A phenylalanine, followed along its helix by a leucine and two arginines, marks the site studied here on an Rrf2 family transcriptional regulator from Bacillales. A helical minibinder of 73 residues was edited against this target, with each mutant made from, and compared with, the best design so far. Every structure and every effect on binding described here was predicted by computation, and none was measured.

Target sequence: MSSGNRNNQIGPPRFAIAIHSLVWLAQSEKLLTSSVIASKVNSHATFLRRVMAQLAAEGIVETKEGRDGGYGLKVPAAQLTLADVYQAVRPECLVCMETSECGEVVKQLDTALEEIMNETEKETLRLLKGYTLADFMKKIDFTSFEKECLG

Starting binder: GYSLEEVIEYFISPFEELPPEDIERMARRALERDPELVRRFIEYSRRFERGEVKSEKETVRLARRLLRRYYLN

Structure prediction before any mutation:
């Protein structure tokens, strides 16, 4: 990747990719393959498939295996908050990945940081609850897409 | 076995906080030193992707092991 994901991402990379993918699913109203979605959101296929699996595990998307398979939106866009998506694709905490047999101070530092980060996340979720996917889609001009597809 | 390119692609999601060059280095070291751990990580990632398991806890546990051994080392 010539320009790392963080340089061009709004929020965590998974969240941005999830939102973009869900917009395409909501707009198409048909199942889309992982290959098609990955192309549209400019993402690695394996990264996208993991994001879609996280969304499916939370009941946000439906999946179908096989040649005719793909992904579709399972929850109406007007009922899906950005907070729901954020929680579904939240990355694992790297600090929480440490196992320490010693280092009482390190454990205290990790705990204190986790508490602060949890408070920050609560505020993020509170704000994101104010927007549905449908609200977000209103900021997008789909006229070119519909015109091209209707053609 | 898995190619390095495939391993790197599976490492992107759990290690998205790392620079791309560090992800590649970790993937190379892991594939060279412990291909069985890499295989298990990818296998569980695929099972989660396919809905065969509902939790990514095992995938995360294997990712933490990869991080400790081949990045934080």
């Amino acid at each position: 990747m010539s320009s790392g994901n963080r340089n061009n991402q709004i929020g965590p990379p998974r969240f941005a990719i999830a939102i973009h993918s869900l917009v395409w699913l909501a707009q198409s109203e048909k199942l889309l393959t992982s290959s098609v979605i990955a192309s549209k959101v400019n993402s690695h296929a394996t990264f996208l498939r993991r994001v879609m699996a996280q969304l499916a595990a939370e009941g946000i998307v439906e999946t179908k295996e096989g040649r005719d398979g793909g992904y579709g939106l399972k929850v109406p866009a007007a009922q899906l908050t950005l907070a729901d998506v954020y929680q579904a694709v939240r990355p694992e905490c790297l600090v929480c990945m440490e196992t320490s047999e010693c280092g009482e101070v390190v454990k205290q530092l990790d705990t204190a940081l986790e508490e602060i980060m949890n408070e920050t996340e609560k505020e993020t979720l509170r704000l994101l609850k104010g927007y549905t996917l449908a609200d977000f889609m209103k900021k997008i001009d789909f006229t070119s897409f519909e015109k091209e597809c209707l053609g | 076995g898995y190619s390095l390119e495939e391993v790197i692609e599976y490492f992107i999601s759990p290690f998205e906080e790392l620079p791309p060059e560090d992800i590649e280095r970790m993937a190379r070291r892991a594939l060279e030193r412990d291909p069985e751990l890499v295989r298990r990580f990818i296998e569980y990632s695929r099972r989660f992707e396919r809905g065969e398991v509902k939790s990514e806890k095992e995938t995360v546990r294997l990712a933490r092991r990869l991080l400790r051994r081949y990045y934080l080392n």

The first mutant carried S13Y, in helix 1 of the binder, and the modelled interaction became stronger. The starting design had no dependable predicted position on the target. Now the binder's Y13 lay against the target's R14, F47, R50, V51 and Q54, hydrogen bonding to R14 and Q54, with its backbone also bonded to R14. A large ring with a polar tip probably anchored this mixed surface as serine could not. The edit was kept.

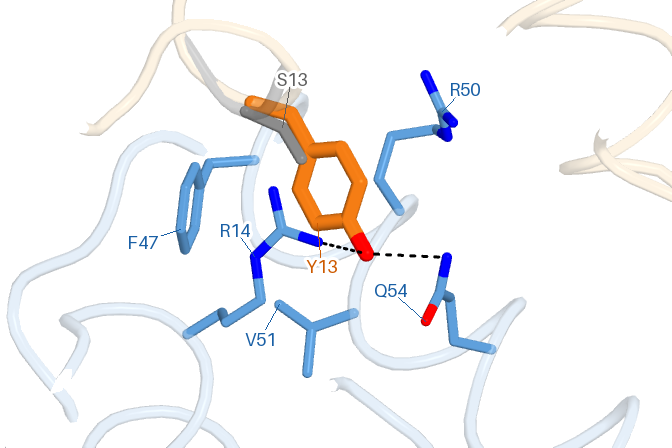
S13Y is shown with the target's R14, F47, R50, V51 and Q54, with the old side chain gray, the new one orange and target residues blue. These views use one predicted model apiece and draw its polar contacts as dashes; the discussion ignores those that don't recur across predictions.

P20E in helix 2, together with L67R in helix 4, strengthened the modelled interaction, and both were carried forward. The binder's P20 had made no lasting contact, and E20 only grazed the target's S3 and R6. Its L67 had rested on the target's L94, whereas R67 reached V95 as well, although the binder's A63 lost contact with L94. Arginine's long stem can cover hydrophobic residues while its charge stays in water, but either edit could have supplied the gain.

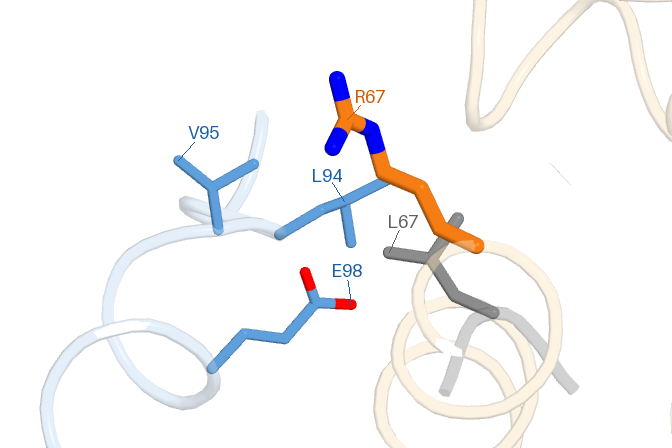
L67R is shown with the target's L94, V95 and E98.

With E9F in helix 1 and F15W in the following loop, the modelled interaction was much weaker, and the pair was discarded. The binder's E9 had hydrogen bonded to the target's T46; phenylalanine, unable to do so, leaned on H44. Its F15 had lain against the target's L94, but the bulkier tryptophan found no stable partner. Either loss might have explained the decline.

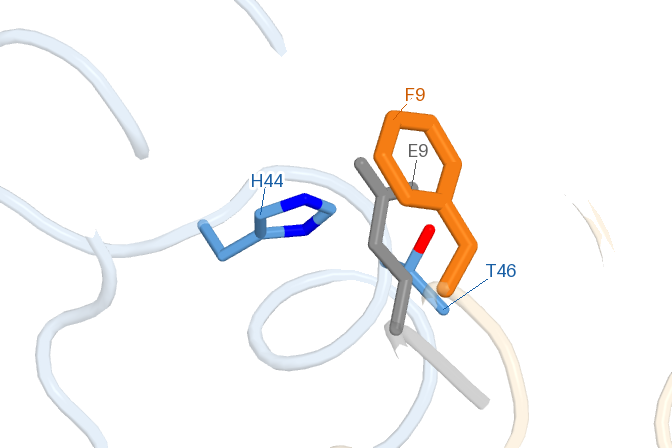
E9F is shown with the target's H44 and T46.

The next mutant combined I12V in helix 1 with E56Q in helix 4 and left the modelled interaction essentially unchanged, so neither was adopted. The shorter V12 retained the target's F47 but lost H44. The binder's E56 had formed a salt bridge with the target's R50 and a hydrogen bond to Q54; Q56 hydrogen bonded to R50 and rested against Q54. A neutral polar group seemed an adequate substitute, unless the edits offset each other.

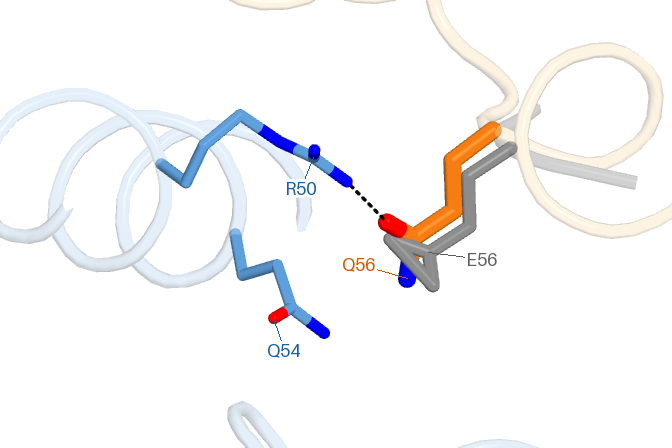
E56Q is shown with the target's R50 and Q54.

The loop edits E16R and E17D weakened the modelled interaction sharply and were dropped. This mutant could not be placed reliably on the target. The binder's E16 had formed a salt bridge with the target's R14, hydrogen bonded to that residue's backbone, touched P13 and bonded through its own backbone to R6. Its E17 had merely brushed R6. Putting a positive charge beside the target's arginines was the likelier cause, though it was not tested alone.

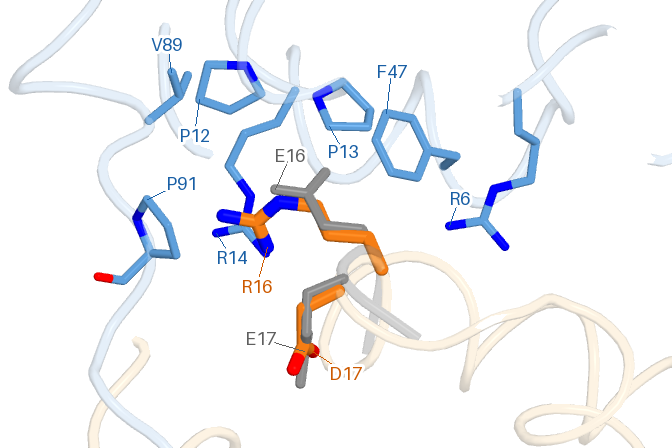
E16R and E17D are laid onto the earlier design's pose, with the target's R6, P12, P13, R14, F47, V89 and P91.

Y13K, paired with R68L in helix 4, gave a far weaker modelled interaction and was not retained. Again no trustworthy binding position emerged. Lysine removed the binder's ring from between the target's R14, F47 and R50 and brought a like charge toward those arginines. Leucine replaced an arginine that had lain against the target's acidic E98. Both edits plausibly worsened the charge match.

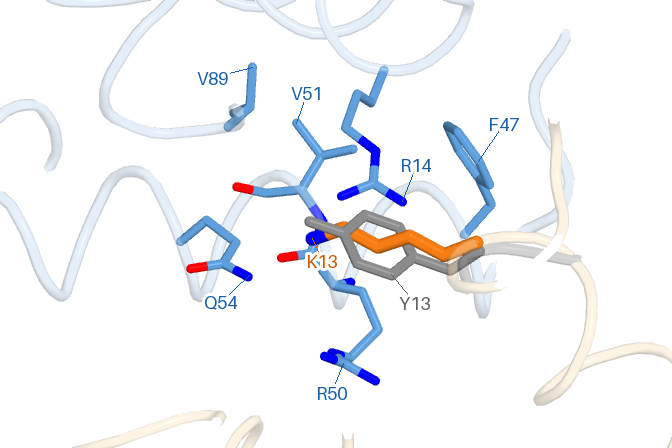
Y13K is laid onto the earlier design's pose, with the target's R14, F47, R50, V51, Q54 and V89.

When I12L was combined with R64A in helix 4, the modelled interaction grew much stronger, and this became the best design so far. L12 kept the target's H44 but released F47. The binder's R64 had touched the target's L94 and hydrogen bonded to the backbone of C93; A64 gave up that bond and sat against L94 and M97. Elsewhere, the binder's F48 replaced its E49 against the target's R50, and its E56 came near the like-charged E92 of the target. Alanine may have let the helix settle onto a hydrophobic patch, but its share of the gain was not isolated.

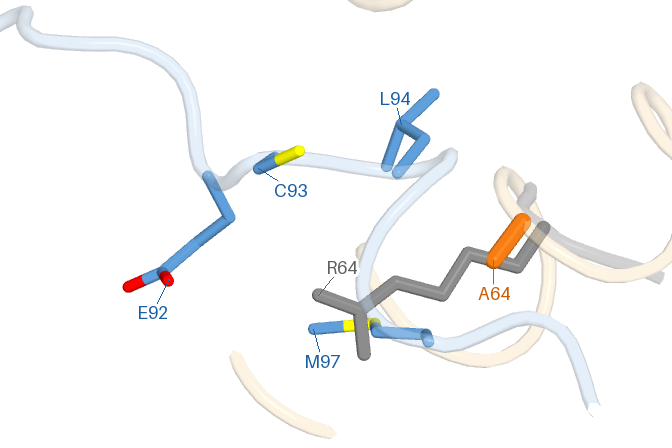
R64A is shown with the target's E92, C93, L94 and M97.

Introducing E16W with F48W, the latter in helix 3, made the modelled interaction much weaker, and both were rejected. The binder no longer had a credible pose. Tryptophan at 16 could not reproduce the salt bridge to the target's R14. At 48 it enlarged a ring that had already fitted against the target's R50, A53, Q54 and A57. Lost charge pairing, crowding or both could have been responsible.

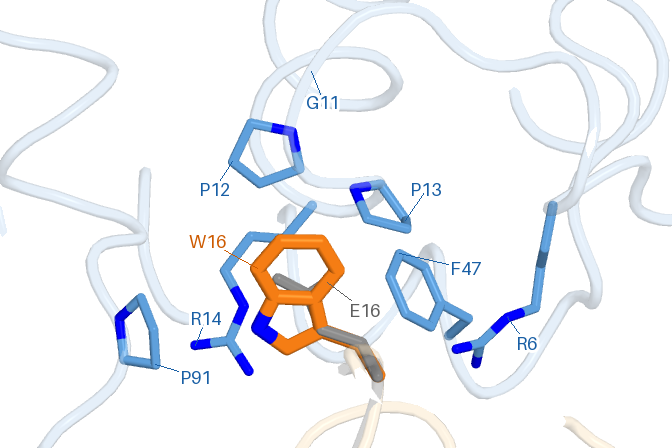
E16W is laid onto the earlier design's pose, with the target's R6, G11, P12, P13, R14, F47 and P91.

The single edit E56Y greatly weakened the modelled interaction and was set aside. Tyrosine only skimmed the target's R50 and Q54, where glutamate had made a salt bridge and a hydrogen bond. Removing the negative charge near the target's E92 evidently did not compensate. Since glutamine had been tolerated in an earlier pair, the position seemed to need a flexible polar side chain more than a charge as such.

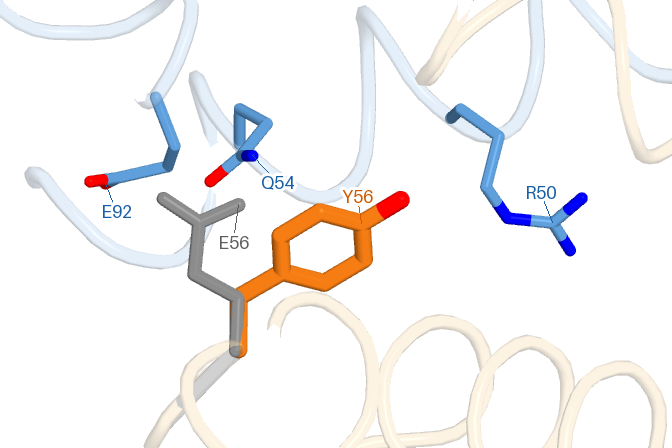
E56Y is shown with the target's R50, Q54 and E92.

T59S, in helix 4, made no appreciable difference to the modelled interaction, so threonine stayed. Serine hydrogen bonded to the target's R50, which threonine had scarcely reached. The binder's E20 also gained contact with the target's S3, while its Y13 lost close contact with Q54. The new hydrogen bond brought no net benefit, perhaps because water serves an exposed arginine about as well.

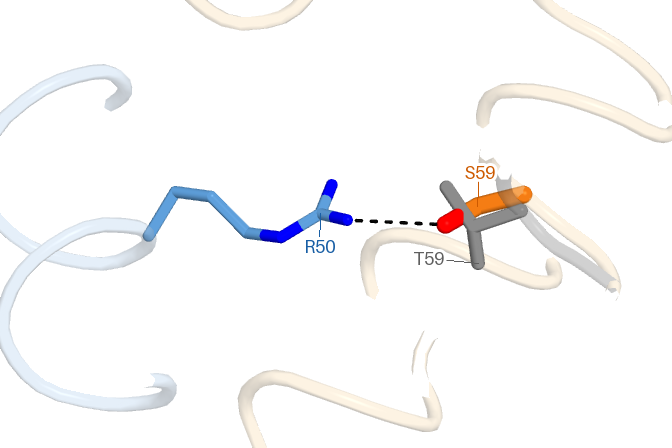
T59S is shown with the target's R50.

A much weaker modelled interaction followed V60Y and A63L, both in helix 4, and neither was kept. The larger side chains had the same target partners as before: E92 and M97 for position 60, and L94 for position 63. Farther away, the binder's Y13 lost close contact with the target's Q54, and its F48 with R50. The added bulk may have shifted the binder without covering anything new.

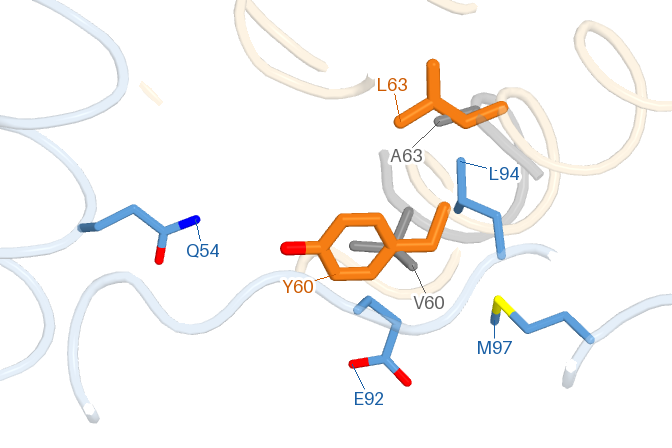
V60Y and A63L are shown with the target's Q54, E92, L94 and M97.

After F48L the modelled interaction held roughly steady, and phenylalanine was retained. The ring had covered the target's R50, A53, Q54 and A57, whereas leucine made only glancing contact with R50 and A53. The binder's Y13 and E56 also loosened their hold on the target's Q54. These losses did not account for the neutral result, which suggested that the ring was dispensable.

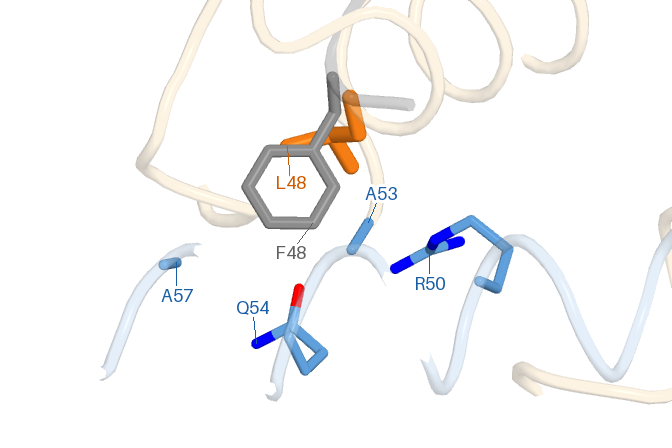
F48L is shown with the target's R50, A53, Q54 and A57.

Y13F combined with E56Y left the modelled interaction far weaker, and the mutant was abandoned. F13 kept the ring contacts and the backbone bond to the target's R14, but lost the side-chain hydrogen bonds to R14 and Q54. Y56 again made no salt bridge with the target's R50, although the binder's E49 formed one. Because E56Y alone had caused a large decline, the value of the hydroxyl at 13 remained unresolved.

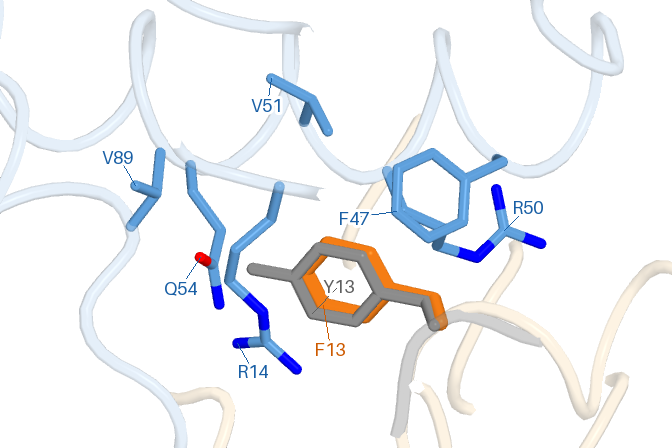
Y13F is shown with the target's R14, F47, R50, V51, Q54 and V89.

The modelled interaction weakened with Y10S in helix 1 and L18I in the adjoining loop, so these were not carried forward. The binder's Y10 had rested on the target's T46, which serine hardly reached, and the neighboring E9 lost its close fit there too. I18 lacked even leucine's faint contact with the target's R6. Uncovering T46 offered a plausible, though unproven, explanation.

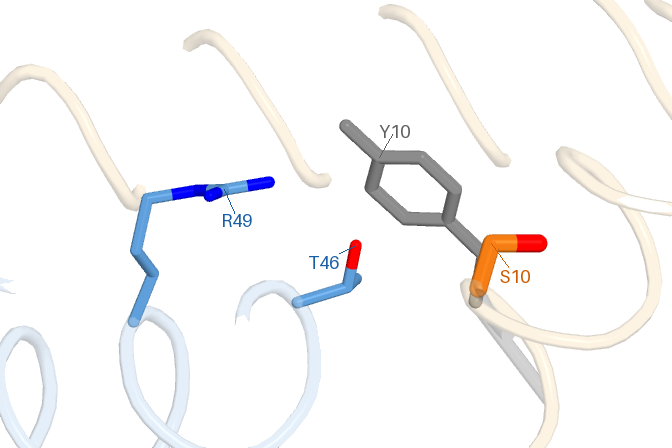
Y10S is shown with the target's T46 and R49.

A64R and R67L restored two starting residues and weakened the modelled interaction, leaving the best design so far in place. Both positions still touched the target's L94, but R64 lost the contact alanine had made with M97. The binder's Y13 also slipped from the target's Q54, and its F48 from A57. This supported alanine at 64 and arginine at 67 as a pair, without separating their contributions.

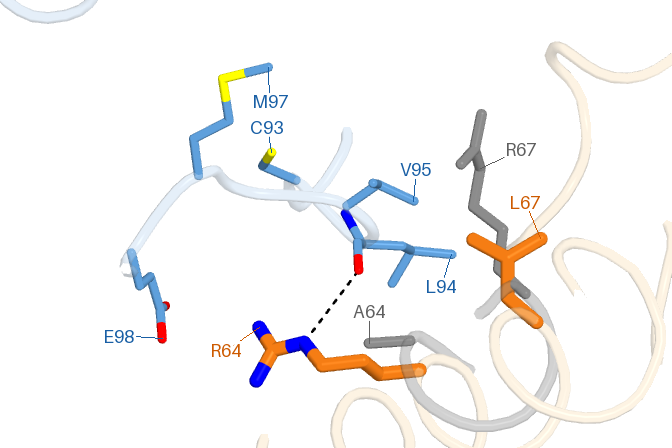
A64R and R67L are shown with the target's C93, L94, V95, M97 and E98.

The mutant bearing F48S and E56R had a much weaker modelled interaction and was discarded. Serine reduced the binder's broad contact at 48 to a light touch on the target's A53. R56 still hydrogen bonded to the target's Q54, but could not form a salt bridge with R50. Charge reversal beside that arginine probably hurt, and serine may have removed hydrophobic bulk that leucine had preserved.

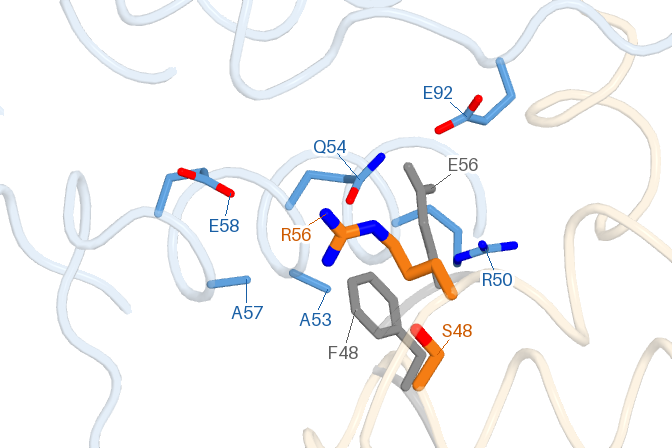
E56R and F48S are shown with the target's R50, A53, Q54, A57, E58 and E92.

E20D with T59I produced a stronger modelled interaction, and both edits were adopted. The binder's E20 had no persistent partner at this stage, whereas the shorter aspartate formed a salt bridge with the target's R6. I59 settled against the target's R50, which threonine had only brushed. The mutant thus engaged one arginine by charge and another probably along its nonpolar stem, and either could have driven the improvement.

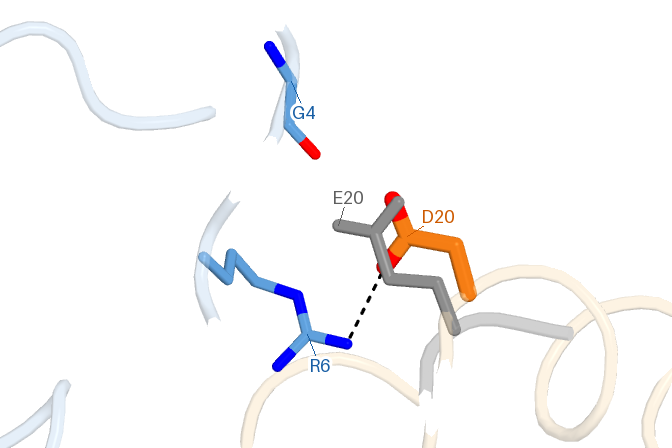
E20D is shown with the target's G4 and R6.

With F15L and R68Q, the modelled interaction fell steeply, and both were rejected. L15 left the target's L94 and only grazed R6, while Q68 lost arginine's contact with the target's E98. The binder's A63 also lost L94, and its V60 moved from the target's M97 to L94. As with tryptophan earlier, replacing F15 broke its contact with L94, but a second edit again shared the blame.

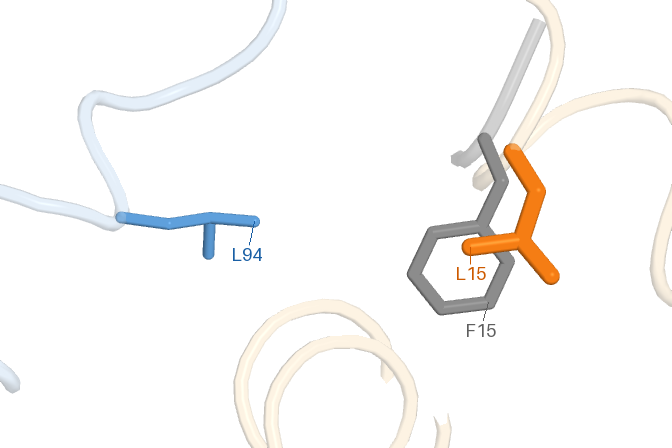
F15L is shown with the target's L94.

E9D and A63G also made the modelled interaction far weaker and were not kept. The shorter D9 still touched the target's T46 but no longer hydrogen bonded to it. G63 scarcely reached the target's L94, and the binder's A64 lost M97 while its F48 lost R50 and A57. Glycine may have loosened helix 4 as well as removing a methyl group, though the lost hydrogen bond could also have mattered.

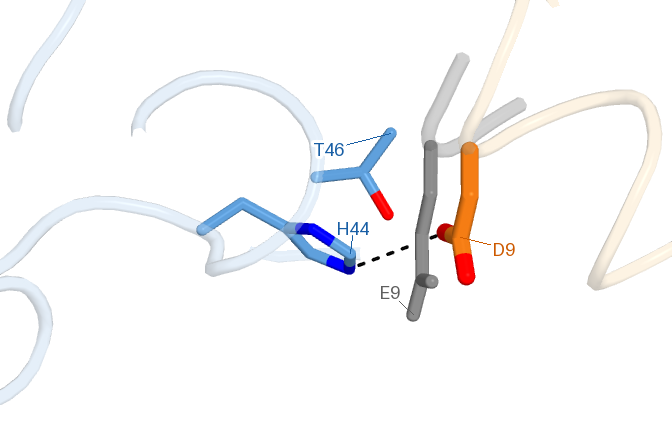
E9D is shown with the target's H44 and T46.

The best design overall was therefore the mutant that added E20D and T59I. It differed from the start by I12L, S13Y, P20D, T59I, R64A and L67R, and had a far stronger modelled interaction, with a confidently predicted interface.

Final binder: GYSLEEVIEYFLYPFEELPDEDIERMARRALERDPELVRRFIEYSRRFERGEVKSEKEIVRLAARLRRRYYLN

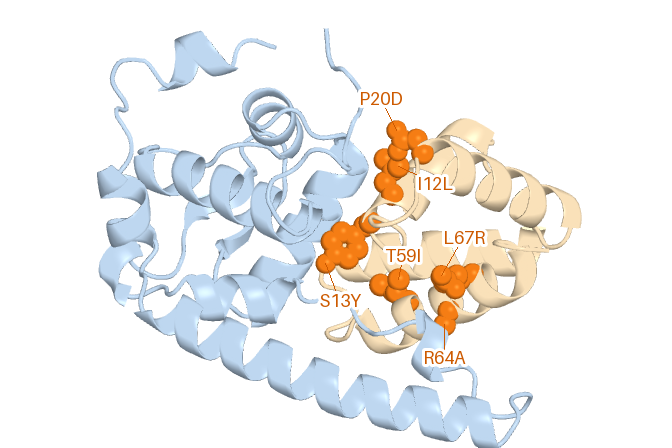
The final complex is shown with the target pale blue, the binder pale orange and the side chains that differ from the start as orange spheres.

Against this target, the predictions favored a tyrosine at binder position 13, seated among the target's R14, F47, R50, V51 and Q54. They also favored acidic side chains facing the target's arginines: E16 at R14, D20 at R6 and E56 at R50, with glutamine apparently tolerable at 56. The binder's E9 and Y10 suited the target's T46, L12 suited H44, and I59 suited R50. Position 48 accepted phenylalanine or leucine.

Around the target's L94 and M97, the predictions favored F15 and the compact V60, A63 and A64 in the binder, with R67 and R68 extending toward the target's V95 and E98. They disfavored tyrosine at 56 and, on the less certain evidence of paired edits, positive charges at 13, 16 or 56, replacement of E9 or F15, tryptophan or serine at 48, glycine at 63, and extra bulk at 60, 63 or 64.